The target was the PTS sugar transporter subunit IIA from Treponema sp.: MFLGKIFNPKAIKLDLESDFKDEVFEELIEVLVSSEPSLNRNEILFALQERERLMSTGIKKGVALPHCKIKGIQGVRGAIGVSQKGIEYNALDLNPVHLIFMIVASSEDSLGYLQVLKQLALILNERAFLQGILEQNTAVDVHELIKSYEKKMAEKKII

The starting design was an 83-residue minibinder: SIIKELESLIKKLEKAVKEKAGPEKAQKMFVSLIDIAMKLVERGDKDIDIDEAMVILSQDTPYDMLKLMLKYAKKILEKVKAQ

The site centred on the target's helical stretch from S110 to L122, where leucines alternate with polar residues such as K118. Beside it lay strand residues H67 and K69 and loop residues M55, I59 and L65. The binder covered this surface with helices 2 and 3. All structures and binding effects here, however believable, were computed rather than measured. Each swap was made on the best design so far, called the reference.

## Trial 1: D51N

With D51N present, the binder's predicted hold on the target loosened. D51, on helix 3, had only grazed the target's K69 and Y113, yet the variant could not be placed reliably. The negative charge near K69 may have mattered, though such faint contacts left that uncertain.

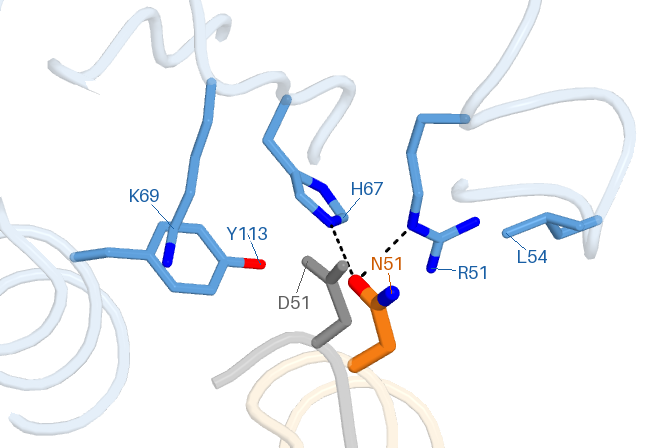
D51N near target R51, H67, K69 and Y113, with the old side chain gray, the new one orange and target residues blue. Dashes in these pictures mark polar contacts in a single prediction; a bond that most other predictions lack is treated as absent in the text.

## Trial 2: D35F

The D35F variant, set against the reference, was a far weaker binder in the prediction. D35, on helix 2, had formed salt bridges with the target's K118 and K157. With phenylalanine, no trustworthy binding arrangement emerged, perhaps because a bulky, rigid ring fitted badly beside those lysines.

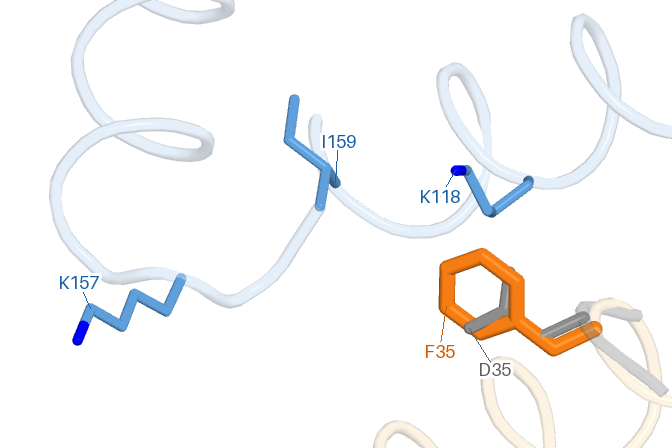
D35F with target K118, K157 and I159.

## Trial 3: I50T

In short, I50T was predicted to be much better, and it became the reference. On helix 3, threonine kept isoleucine's packing against the target's S110, Y113 and L114 and added a hydrogen bond to K69. A similarly branched side chain with a hydroxyl apparently suited this partly polar spot. Elsewhere, the binder's D51 met the target's R51, while its Q27 lost a hydrogen bond to the target's L122 backbone.

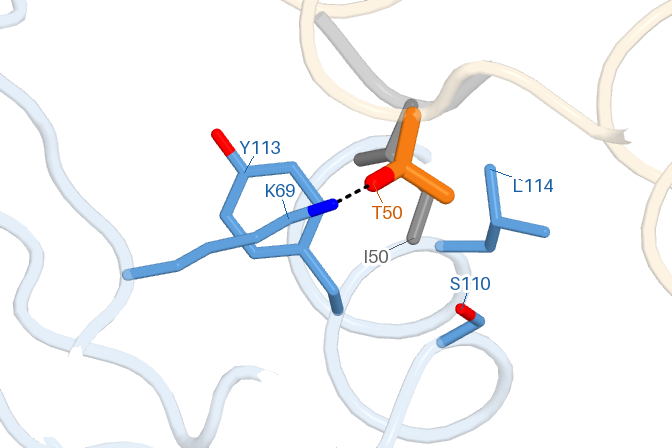
I50T with target K69, S110, Y113 and L114.

## Trial 4: I34Q

Against the reference, I34Q was predicted to leave a far poorer binder. I34, on helix 2, had rested on the target's L114. The variant adopted a different pose, with glutamine merely brushing K60. Putting a polar amide into a hydrophobic contact probably undermined the original arrangement.

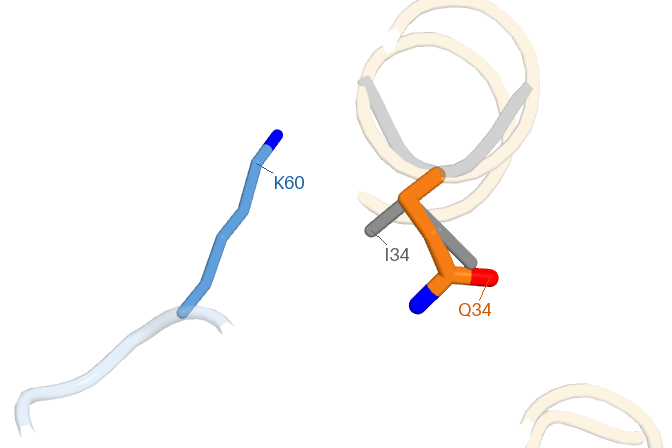
I34Q with target K60, the old binder laid onto the new pose.

## Trial 5: S58I

S58I strengthened predicted binding and was carried forward alongside I50T. Serine, on helix 3, had scarcely reached the target's loops, whereas isoleucine packed against M55, I59 and L65, presumably filling hydrophobic space. The binder's Q27 regained its bond to L122, and its L57 traded L65 for L117. Its D51 and V55 lost contact with the target's R51 and M55, respectively.

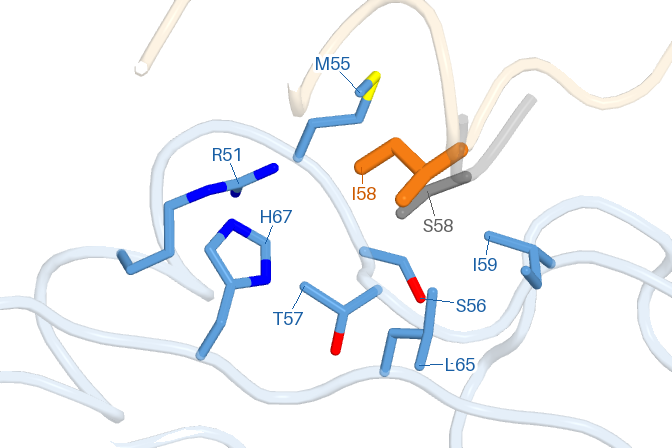
S58I with target M55, I59, L65 and their neighbours.

## Trial 6: A37L

With A37L in place, the predicted grip held about steady. Leucine, on helix 2, packed against the target's L114, which alanine had barely reached, but the binder's T50 lost contact with S110. Those changes may have cancelled, and the swap was not kept.

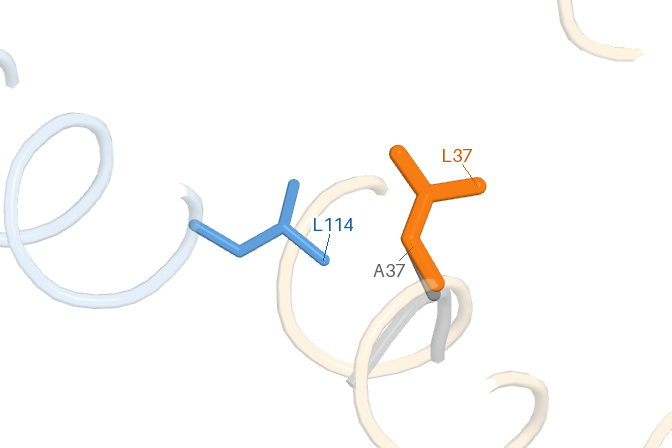
A37L with target L114.

## Trial 7: D35S

The D35S variant was modelled as roughly equivalent to the reference. Serine replaced the salt bridges to the target's K118 and K157 with a hydrogen bond to K118, and the binder's V41 slipped off S110. Aspartate stayed, although its charge seemed dispensable.

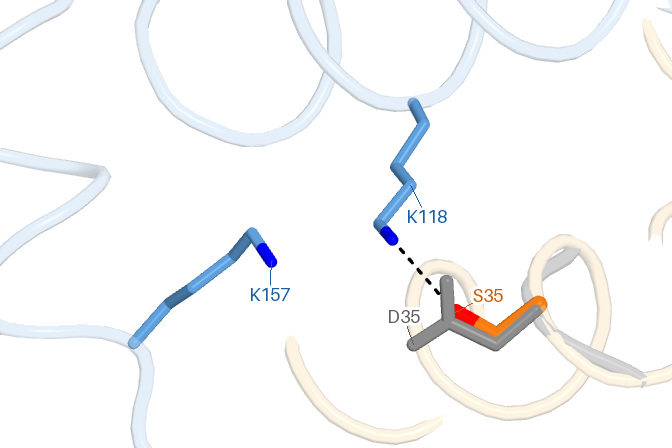
D35S with target K118 and K157.

## Trial 8: M38N

In a word, the prediction for M38N was worse. Methionine, on helix 2, had stretched across the target's L111, L114 and Q115. Asparagine still touched the leucines but lost Q115; shorter and more polar, it was probably a poor cover for that greasy surface.

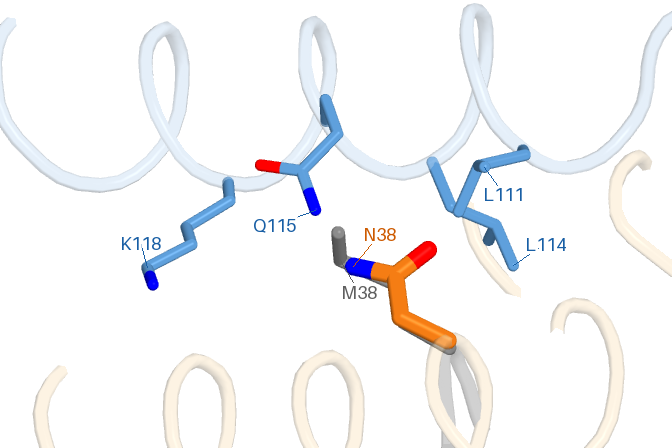
M38N with target L111, L114, Q115 and K118.

## Trial 9: E24R

E24R was predicted to leave the binder essentially unchanged. E24, on helix 2, had no lasting contact with the target. Arginine formed a salt bridge with E126 but also approached the positive K156, so repulsion may have offset attraction. Glutamate was retained.

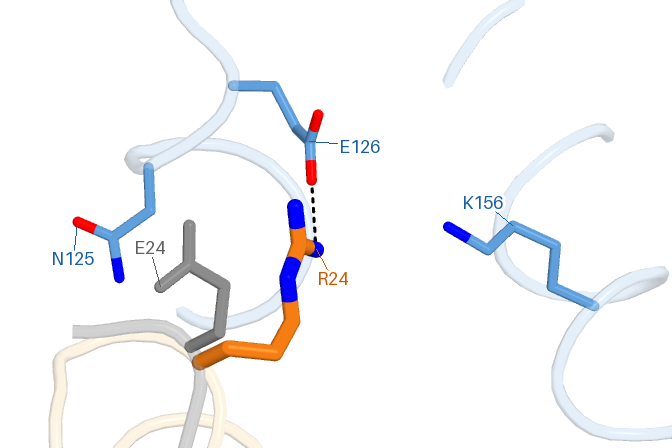
E24R with target N125, E126 and K156.

## Trial 10: V31T

V31T left computed binding about where it was. On helix 2, threonine packed against the target's K118 and L122 just as valine had. The two are nearly the same shape, and the hydroxyl found no bonding partner on the target. Valine remained.

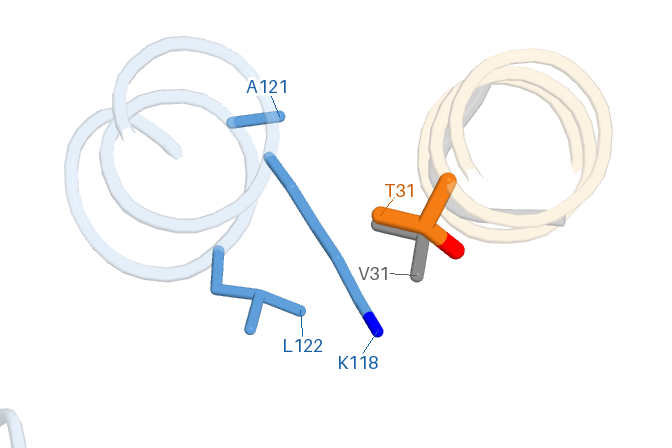
V31T with target K118, A121 and L122.

## Trial 11: T50I

Once T50I restored the original residue, the predicted hold loosened. Isoleucine kept the packing on the target's S110, Y113 and L114 but could not hydrogen-bond to K69. New contacts from the binder's Q27 to L122 and A37 to L114 did not compensate. This reversal supported the hydroxyl as the source of threonine's advantage.

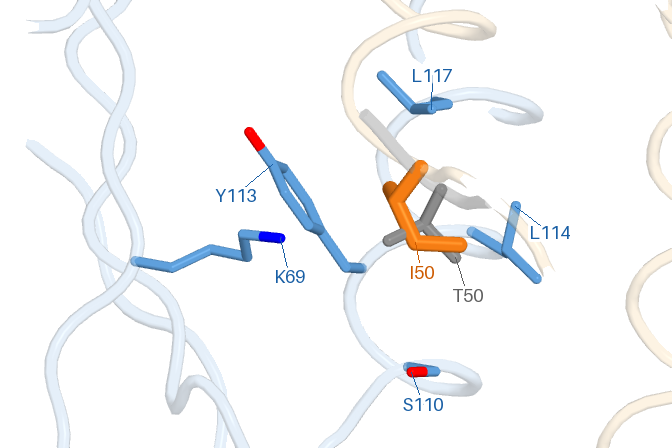
T50I with target K69, S110, Y113, L114 and L117.

## Trial 12: Q27R

Set against the reference, the Q27R variant was a comparable binder in the prediction. Glutamine, on helix 2, had hydrogen-bonded to the backbone of the target's A121 and L122 and leaned on N125. Arginine simply packed against A121 and N125, suggesting those bonds were replaceable. The swap was set aside.

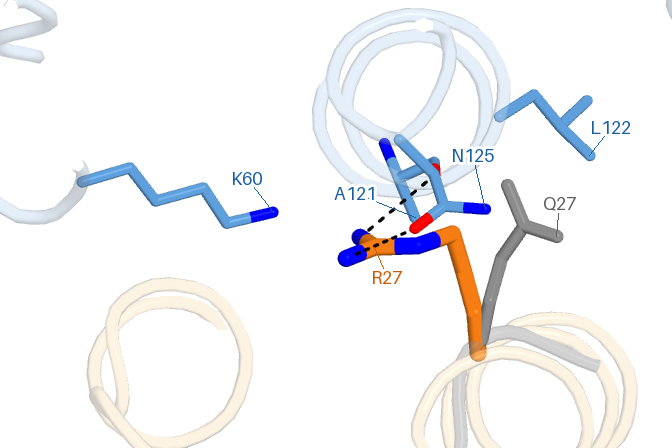
Q27R with target K60, A121, L122 and N125.

## Trial 13: E24Y

The computed verdict on E24Y was neutral. Neither glutamate nor tyrosine made persistent contact with the target, so the ring presumably had nothing to contribute from this peripheral position. The reference stood.

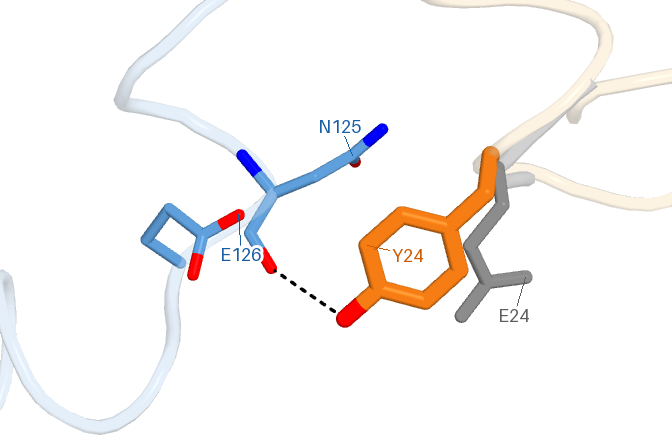
E24Y with target N125 and E126.

## Trial 14: D35L

D35L was predicted to bind about as well as the reference, and was not adopted. Leucine gave up the salt bridges but still packed on the target's K118, plausibly along its aliphatic stem. Since serine was tolerated too, phenylalanine's earlier penalty looked more like a matter of size or shape than of lost charge.

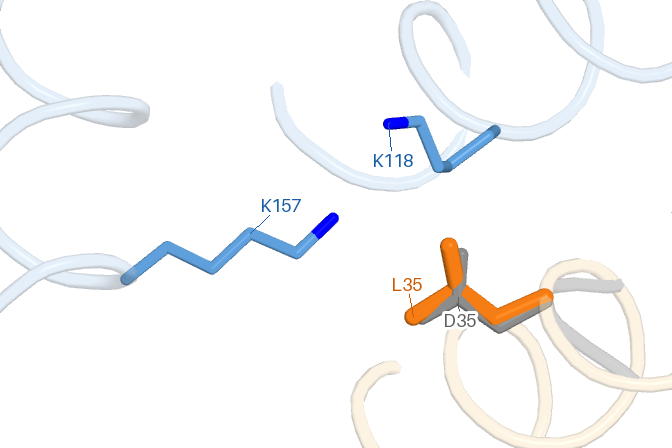
D35L with target K118 and K157.

## Trial 15: M54Y

M54Y weakened modelled binding. Methionine, on helix 3, had nestled against the target's H67, Y113 and L117; tyrosine exchanged Y113 for L65. The binder's I34 gained contact with K118, but its I58 lost L65, Q27 lost N125, and D51 lost a salt bridge to K69. The stiff ring likely displaced neighbours that flexible methionine had accommodated.

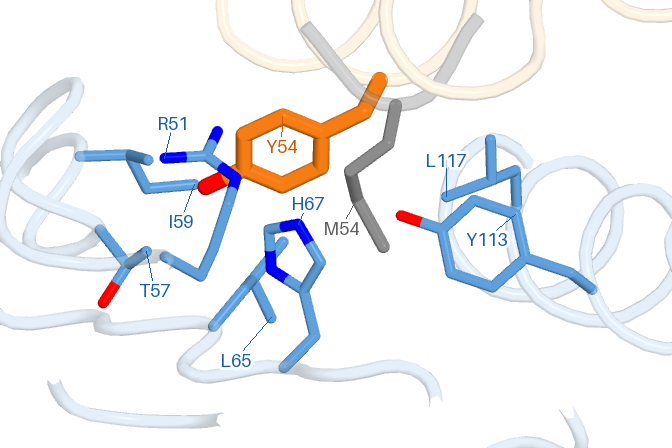
M54Y with target L65, H67, Y113, L117 and nearby residues.

## What the target wanted

The best design carried I50T+S58I and was predicted to bind far better than the start, with a confidently modelled interface: SIIKELESLIKKLEKAVKEKAGPEKAQKMFVSLIDIAMKLVERGDKDIDTDEAMVILIQDTPYDMLKLMLKYAKKILEKVKAQ

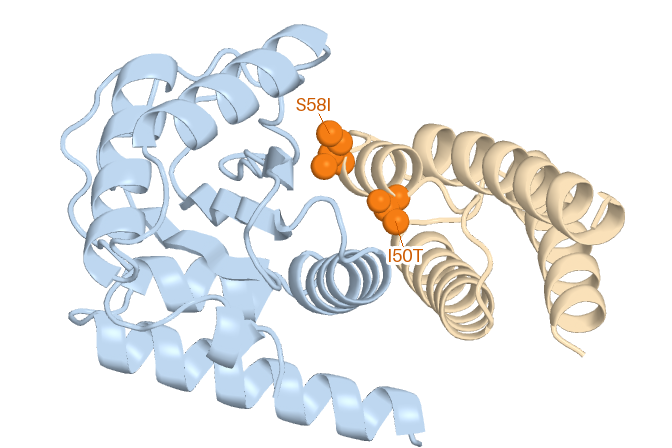
The whole final complex, with the target pale blue, the binder pale orange and side chains that differ from the start as orange spheres.

The predictions favored a hydrophobic core with polar partners for the target's K69. On binder helix 2, that meant nonpolar I34 against L114 and long M38 across L111, L114 and Q115. On helix 3, it meant flexible M54 against H67, Y113 and L117, and branched, hydrophobic I58 against the target's M55, I59 and L65. T50 supplied a hydroxyl to K69, and D51 a negative charge. The binder's F30 and L57 also packed on L117 and A121, but were never varied.

Binder positions 24, 27, 31 and 37 tolerated the swaps tried without predicted gain, and position 35 accepted aspartate, serine or leucine. The predictions argued against amides at 34, 38 and 51, phenylalanine at 35, tyrosine at 54, and giving up the hydroxyl at 50.